# Interface edits in a minibinder against an Anaerobranca CRISPR-associated protein

Target, a CRISPR-associated protein from Anaerobranca (possibly one domain of it): MKGLVILSHKLTDEQVEELQIRFNVKEILYLPDELQRIWSNIDPLGELPIEKLQKILDWIEGEKGEEIVVIAQGDFGATCYIVDYCFKKGYKALYATSKRQVKEEIVNGEVITTRVFKHVNFRLYRSWEVKN

Starting binder, 93 residues: SELEELLEQLEEAEDADELIDFIDDFEDFLEDQGMPDLNRMSVKLPDGKPKIFESFDEIKDYLKENPSKETFERFKKAFRIRIKLLTRFYFNQ

Modelled complex:
């Protein structure tokens, strides 16, 4: 199983370990630099840049000779585009869930409260059948 | 639970020999649970680069050949993460 990572950040050690034990991922591949710049800089002006996103789909297809799972999160429209492609091709697609945690520290005798996001798990994107 | 005992053994390990004893006990546990394929690990080595170990035998050999405190702590961290995730996803329902 090859894990194709389409994210704005690298995976944490915990995330890598989860992919190995739950999804049998043996190799993790990140976007090449050019494609990473596309994914991280989706223009909010105008329409979804499908022509640029096609380059990411072409990269996914270049790896299809082995069993793959795609980890995709970012711009909502671009993510939907990638996930729809995965559904049509029969590829598994995952997203990470997180939990907001409150971190309290004492700095100069004062309690400082900060909010951090902690990874919880990966979930499969699913194409849900809605009746009615 | 057995995973709690394994975690205690891991945290109490102070050198490579004790960590190797833990790895042997953990491997036996995984076999008993029908999970022999969970012996493959990616570990970030002291140089900051991840290395994929295809079996616990490779890890044990590496620990014997690279007897540094930093190497020991990296593997201890990796096994800690694995035990905690196994507990969360497979054994703490």
């Amino acid at each position: 199983m090859k894990g194709l990572v389409i994210l704005s950040h690298k995976l944490t050690d915990e995330q890598v370990e989860e992919l190995q034990i739950r999804f049998n991922v043996k190799e993790i591949l990140y976007l090449p630099d050019e494609l990473q710049r596309i994914w991280s800089n989706i223009d909010p002006l105008g329409e979804l840049p499908i022509e640029k996103l096609q380059k990411i789909l072409d990269w996914i297809e270049g790896e299809k000779g082995e069993e793959i799972v795609v980890i995709a999160q970012g711009d909502f429209g671009a993510t939907c585009y990638i996930v729809d492609y995965c559904f049509k091709k029969g590829y598994k697609a995952l997203y990470a869930t997180s939990k907001r945690q409150v971190k309290e520290e004492i700095v100069n005798g004062e309690v400082i409260t900060t909010r951090v996001f902690k990874h919880v798990n990966f979930r499969l994107y699913r194409s849900w059948e809605v009746k009615n | 639970s057995e995973l709690e005992e394994l975690l205690e053994q891991l945290e109490e390990a102070e050198d490579a020999d004790e960590l190797i004893d833990f790895i042997d006990d953990f491997e036996d546990f995984l076999e008993d649970q029908g999970m022999p394929d969970l012996n493959r690990m990616s570990v970030k080595l002291p140089d900051g680069k991840p290395k994929i170990f295809e079996s616990f035998d490779e890890i044990k050999d590496y620990l014997k050949e690279n007897p540094s405190k930093e190497t020991f702590e990296r593997f201890k961290k990796a096994f800690r993460i694995r035990i905690k995730l196994l507990t969360r996803f497979y054994f703490n329902q």

The site centred on a helical stretch of the target bearing the acidic D13, E14, E17 and E18, along with V16, Q20, I21 and R22. It extended into the loop and strand from V25 to Y30, and to the region around N121. All structures and binding outcomes described here were computed, not measured.

The starting binder laid its helix 4 along this stretch. Binder K77, R82 and R88 formed salt bridges with target D13, E17 and E14, respectively, while I81, L85, F89 and Y90 supplied packing. From a binder loop, L38 rested on target I21 and R40 hydrogen-bonded to the backbone of target K26. Each mutant was built on the best design so far, called the current lead, and compared with it.

## The edges of the site

When L86H was applied to the starting binder, predicted binding went down. Binder L86, in helix 4, had only grazed target I21, and with histidine there the complex could not be modelled reliably. So light a contact hardly explained the loss, although a polar ring may have been a poor substitute for leucine within the binder's own fold. L86 was retained.

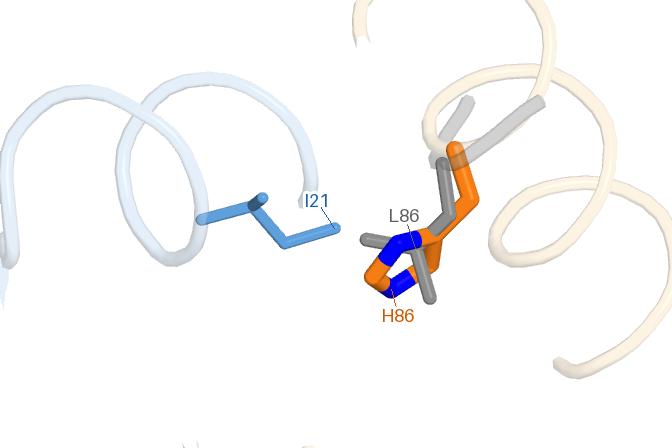
L86H near target I21, with the old side chain in gray, the new one in orange and target residues in blue. Here and below, any dashes link polar atoms that lie close in one sampled model; the text goes by what most predictions agree on, which may be fewer bonds.

P50Q versus the current lead gave stronger predicted binding. Binder P50, in strand 2, had made no consistent contact, and the glutamine only brushed target D13. More changed elsewhere: the backbone of binder S42 gained a hydrogen bond to target Q20, I81 packed against target D13, and R82 against target I21. Removing proline, which restricts the backbone and lacks an amide hydrogen, may have let the strands and helix settle more closely onto the target. P50Q was carried forward.

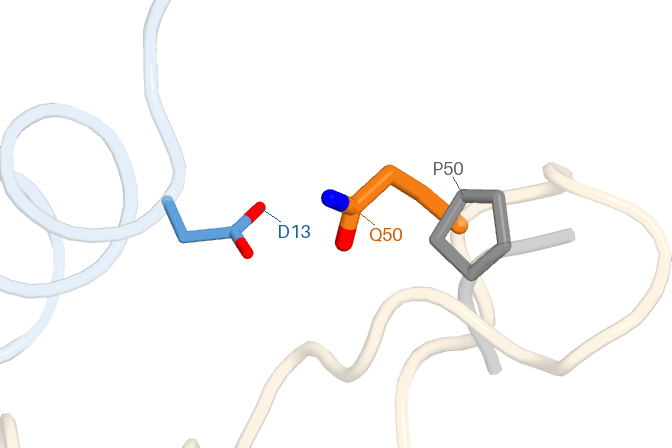
P50Q beside target D13.

## The helix 4 face

The K77R+R88S+F89H mutant was predicted to be a much weaker binder than the current lead, and its placement on the target was uncertain. Binder K77 had paired with target D13. R88 had paired with target E14 and hydrogen-bonded to the backbone of V120, while F89 had packed against target E18, R22 and N121. Arginine preserved the charge at 77, but serine lacked both the charge and the reach of R88, and histidine offered a smaller, more polar ring at 89. This mutant alone could not apportion the loss, and it was discarded.

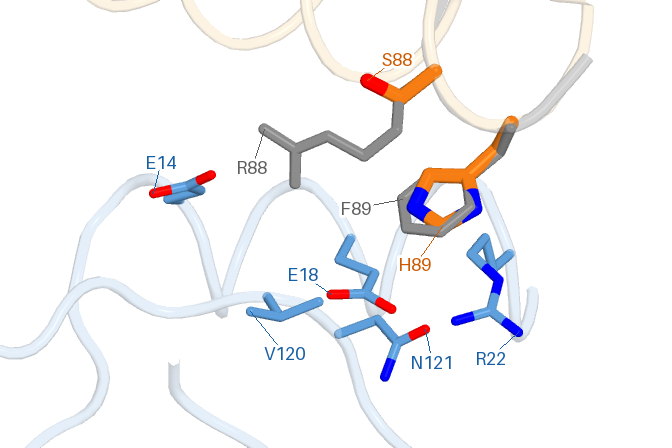
F89H and R88S with target E14, E18, R22, V120 and N121.

Checked in silico, I81L+F89V looked like a large downgrade. Binder I81 had lain across target D13, E14 and E17, and F89 had covered the far end of the helical patch. The mutant yielded no dependable binding geometry. Both replacements were hydrophobic, suggesting that shape or size mattered too: leucine branches at a different carbon from isoleucine, and valine is far shorter than phenylalanine. Neither edit was kept.

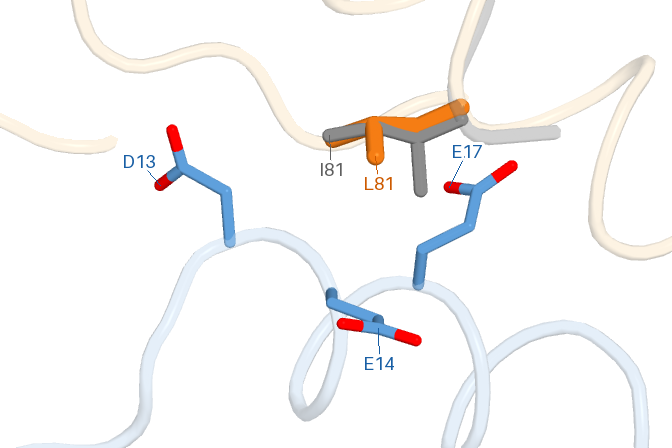
I81L with target D13, E14 and E17.

The predicted effect of R82V+F89Y on binding was strongly detrimental. Binder R82 had packed against target E17 and I21 while forming a salt bridge with E17, a dual role that a short, uncharged valine could not fill. Tyrosine kept the aromatic ring at 89 and added a hydroxyl. The loss of arginine was chemically the more drastic change, but with no well-defined complex to inspect, blaming it remained an inference. The current lead stood.

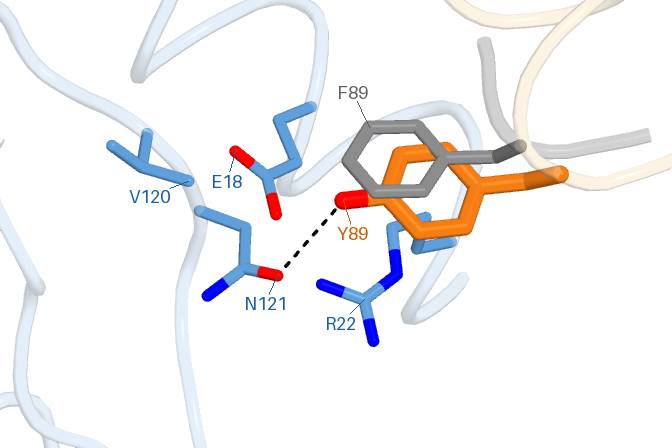
F89Y with target E18, R22, V120 and N121.

## Contacts around target K26 and E17

Relative to the current lead, R40V+A78V made the modelled interaction much stronger. Binder R40, in a loop, had packed against target K26, and valine kept that contact without placing a positive charge beside the lysine. In helix 4, A78 had not engaged the target, whereas the larger V78 reached E17. Binder R74 also gained a salt bridge with target D13, and R82 a hydrogen bond to target Q20, although R88 lost its salt bridge with E14. Reduced repulsion and fuller packing were both plausible causes, and the two edits were carried forward together.

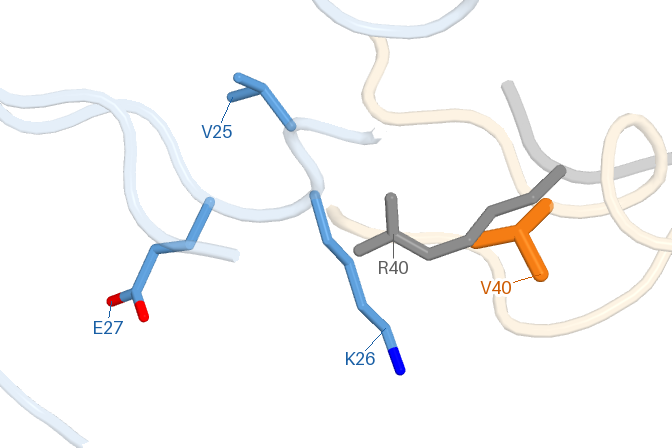
R40V with target V25, K26 and E27.

With I81R applied, predicted binding fell sharply. Binder I81 had been packing against target D13 and E17, so arginine might have seemed a natural partner, yet the mutant could not be placed with any certainty. Acidic side chains also have methylene groups, and the compact isoleucine probably fitted against these in a space unsuited to a long, charged residue. I81 was retained.

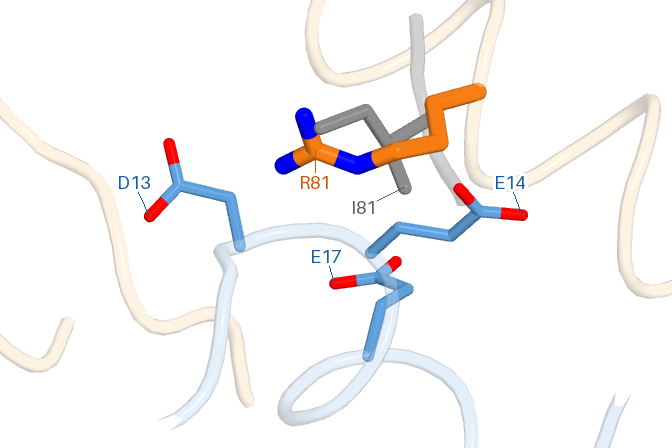
I81R with target D13, E14 and E17.

## The binder strands and target D13

K44N compared with the current lead was stronger in predicted binding. Binder K44, in strand 1, had no lasting contact with the target, and asparagine made only a glancing one with V16. The new interaction appeared on the other strand, where binder Q50 hydrogen-bonded to the backbone of target I28. The shorter, neutral side chain may have allowed the strands a better approach, an indirect effect at most. K44N joined the current lead.

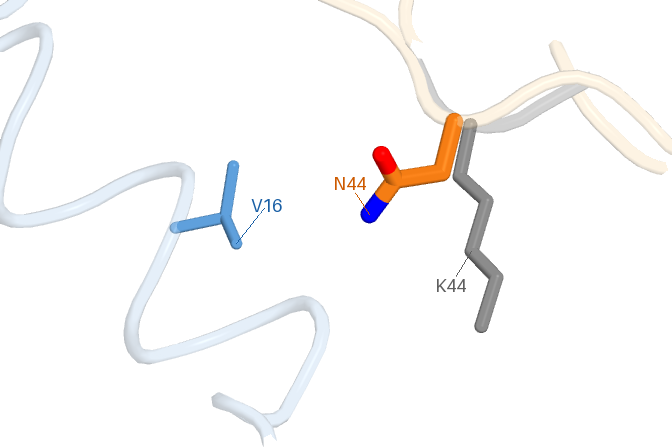
K44N beside target V16.

The Q50M+R74N mutant was predicted to bind more weakly than the current lead. Methionine could not reproduce the hydrogen bond from binder Q50 to target I28 and merely skimmed D13 and V16. In helix 4, N74 lost the salt bridge that arginine had made with target D13 and found no replacement. Binder N44 gained a hydrogen bond to D13, and L86 packed against target I21, but these apparently did not compensate. Both edits were dropped.

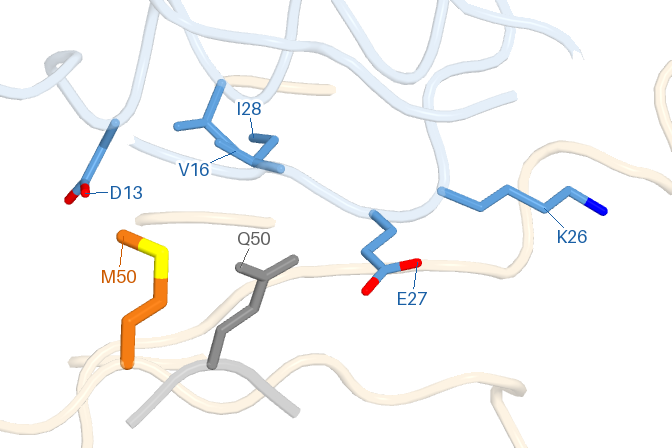
Q50M with target D13, V16, K26, E27 and I28.

In silico, N44D+R74A+L86Q appeared to be a major step down, with no credible docked arrangement. Binder N44 and L86 had made only marginal contact with target V16 and I21, respectively, while R74 had paired with D13. The mutant removed that positive partner and added a negative charge near the same acidic region, probably an unfavorable combination. It also put another polar residue at 86. The contributions could not be separated, and none of the edits was kept.

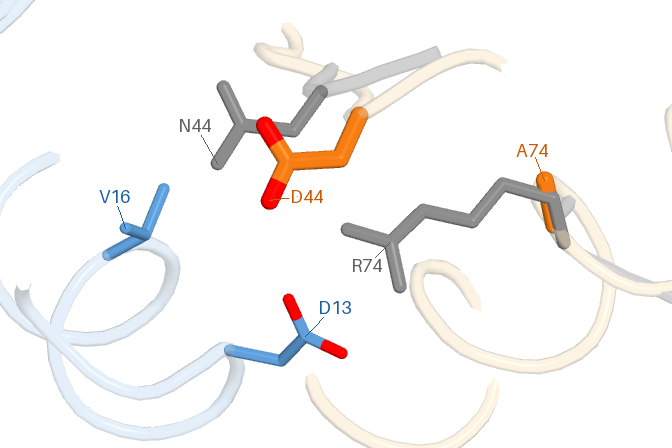
N44D and R74A with target D13 and V16, the mutant overlaid on the earlier design's pose.

## Contacts around target V120 and Q20

The computed effect of R88M on binding was detrimental. Binder R88 had packed against target V120 and hydrogen-bonded to its backbone. Methionine, though long and flexible, has no side-chain donor and held no contact there, and binder L85 also lost its packing against target E14. Arginine thus seemed useful at this end of helix 4 even without its earlier salt bridge, and it was retained.

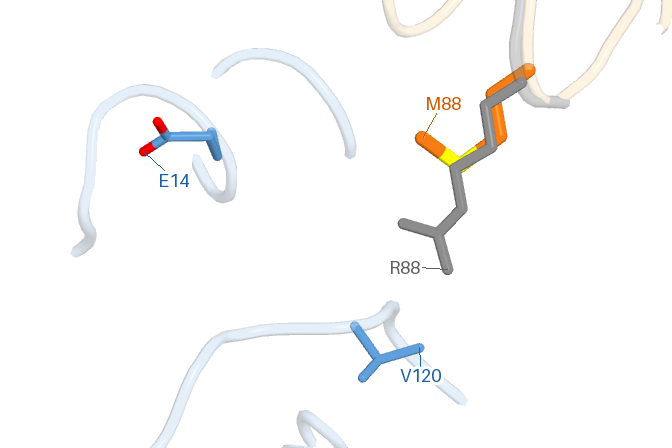
R88M with target E14 and V120.

Against the current lead, M41W+E54H+R88E made the predicted interaction much weaker. In strand 1, binder M41 had lightly touched target E17 and Q20, and the bulkier tryptophan only grazed Q20. Loop residue E54 had been just within reach of target K26, a contact that histidine lost. E88 gave up the V120 contacts and reversed a charge close to the acidic helix.

The disruption spread further. Binder V78, R82 and L85 lost contacts with target E17, Q20 and E14, respectively, and binder K84 came close to the like-charged target K118. The result agreed with R88M, although the other edits may have contributed, and the mutant was discarded.

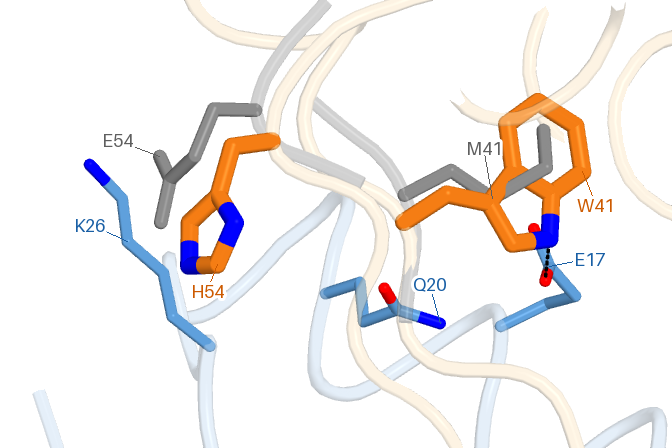
M41W and E54H with target E17, Q20 and K26.

Once R74Q+R82L was applied, predicted binding dropped steeply, and the binder's position became uncertain. Binder R74 had paired with target D13. R82 had combined a salt bridge to target E17, a hydrogen bond to Q20 and packing against E17 and I21. Glutamine could still hydrogen-bond and leucine could still pack, but neither was charged. Like the earlier mutants that neutralized either position, this one suggested a need for positive partners along the acidic helix. It was not adopted.

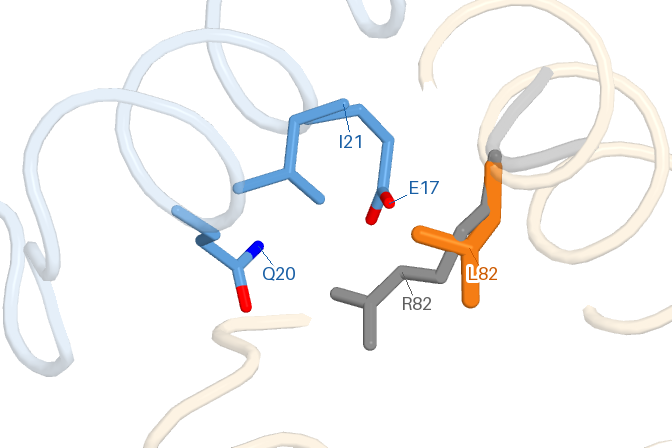
R82L with target E17, Q20 and I21, the mutant overlaid on the earlier design's pose.

## The target's helix–strand junction and helix 4

S42I+R74K+F89Y versus the current lead gave stronger predicted binding. Binder S42, in strand 1, had contributed only its backbone hydrogen bond to target Q20. Isoleucine preserved this bond and packed against target V16, Q20, K26, E27 and I28, between the helix and the adjoining strand. K74 maintained the salt bridge with target D13 and also packed against it. Y89 kept the contact with target R22 but not those with E18 and N121.

Elsewhere, the backbone of binder D37 hydrogen-bonded to target K26, and N44 bonded to target D13 and the backbone of L11. Binder V40 lost its packing against K26, L85 its packing against E14, and Q50 its hydrogen bond to I28. The new I42 packing was an attractive explanation, but it was not isolated. Tyrosine at 89 was tolerated here, which pointed further toward R82V as the problem in R82V+F89Y. All three edits were carried forward.

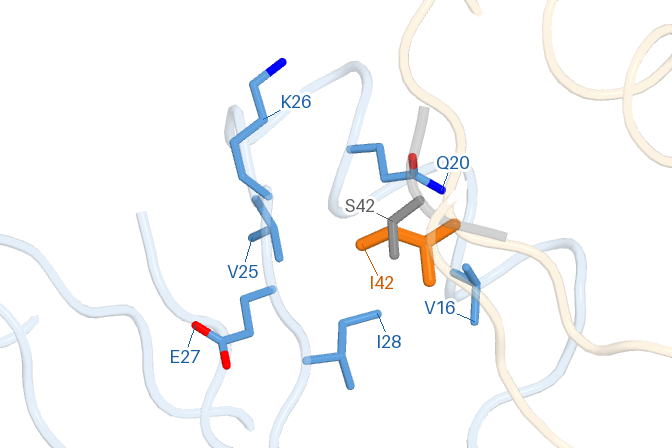
S42I with target V16, Q20, V25, K26, E27 and I28.

The I42D mutant was modelled as a far weaker binder than the current lead and had no reliable placement. Aspartate removed much of the nonpolar surface with which binder I42 had met target V16, I28 and their neighbours. It also introduced a charge near target E27, in a spot where it would probably be costly to shed water. I42 was retained.

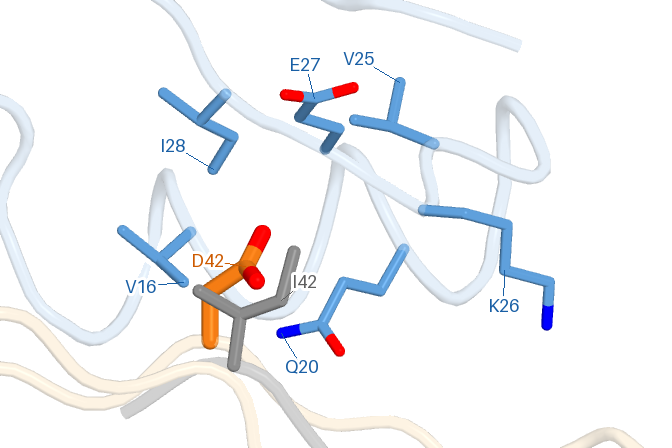
I42D with target V16, Q20, V25, K26, E27 and I28, the mutant overlaid on the earlier design's pose.

Checked computationally, K77R looked like a wash. Binder K77 had both packed against target D13 and formed a salt bridge with it, and arginine kept the salt bridge alone. Either positive residue seemed adequate, suggesting that the large loss with K77R+R88S+F89H had come from the other two positions. The current lead kept its lysine.

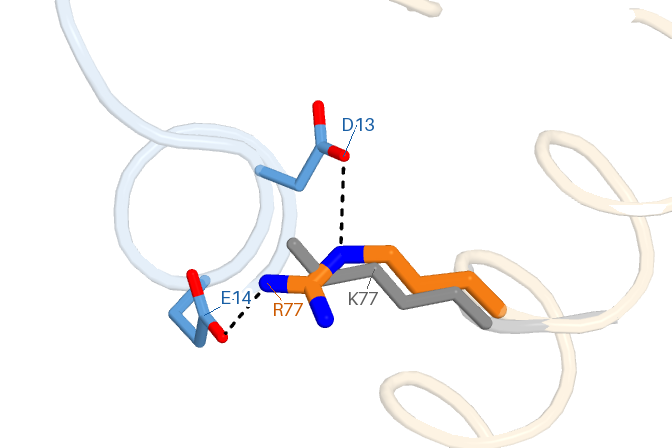
K77R with target D13 and E14.

## The resulting interface

The best design overall carried R40V+S42I+K44N+P50Q+R74K+A78V+F89Y. It was predicted to bind far better than the starting binder, through a confidently modelled interface.

Final binder: SELEELLEQLEEAEDADELIDFIDDFEDFLEDQGMPDLNVMIVNLPDGKQKIFESFDEIKDYLKENPSKETFEKFKKVFRIRIKLLTRYYFNQ

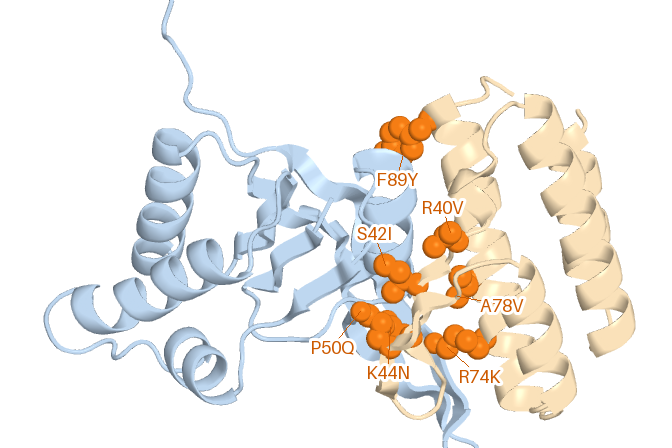
The final complex, with the target in pale blue, the binder in pale orange and the side chains that differ from the start as orange spheres.

The predictions favored a binder that met the target's acidic helix with both positive charge and close packing. Lysine or arginine suited binder positions 74 and 77, opposite target D13, and arginine at 82 engaged E17, Q20 and I21. Beside these charges, V78, I81 and L85 provided nonpolar surface, while aromatic residues at 89 and 90 lay against target R22 and I21. Arginine was preferred to methionine at 88, although its V120 contact was not among those seen in the final model.

Beyond helix 4, the predictions favored isoleucine at binder position 42, against target V16 and I28, with neutral amides at 44 and 50. Valine at 40 had arrived together with V78, so its own value remained uncertain. The changes to avoid, by these predictions, were arginine at 81, aspartate at 42 and histidine at 86. On the less direct evidence of combined edits, they also included neutralizing 74 or 82, adding acids at 44 or 88, and replacing the phenylalanine or tyrosine at 89 with a smaller side chain.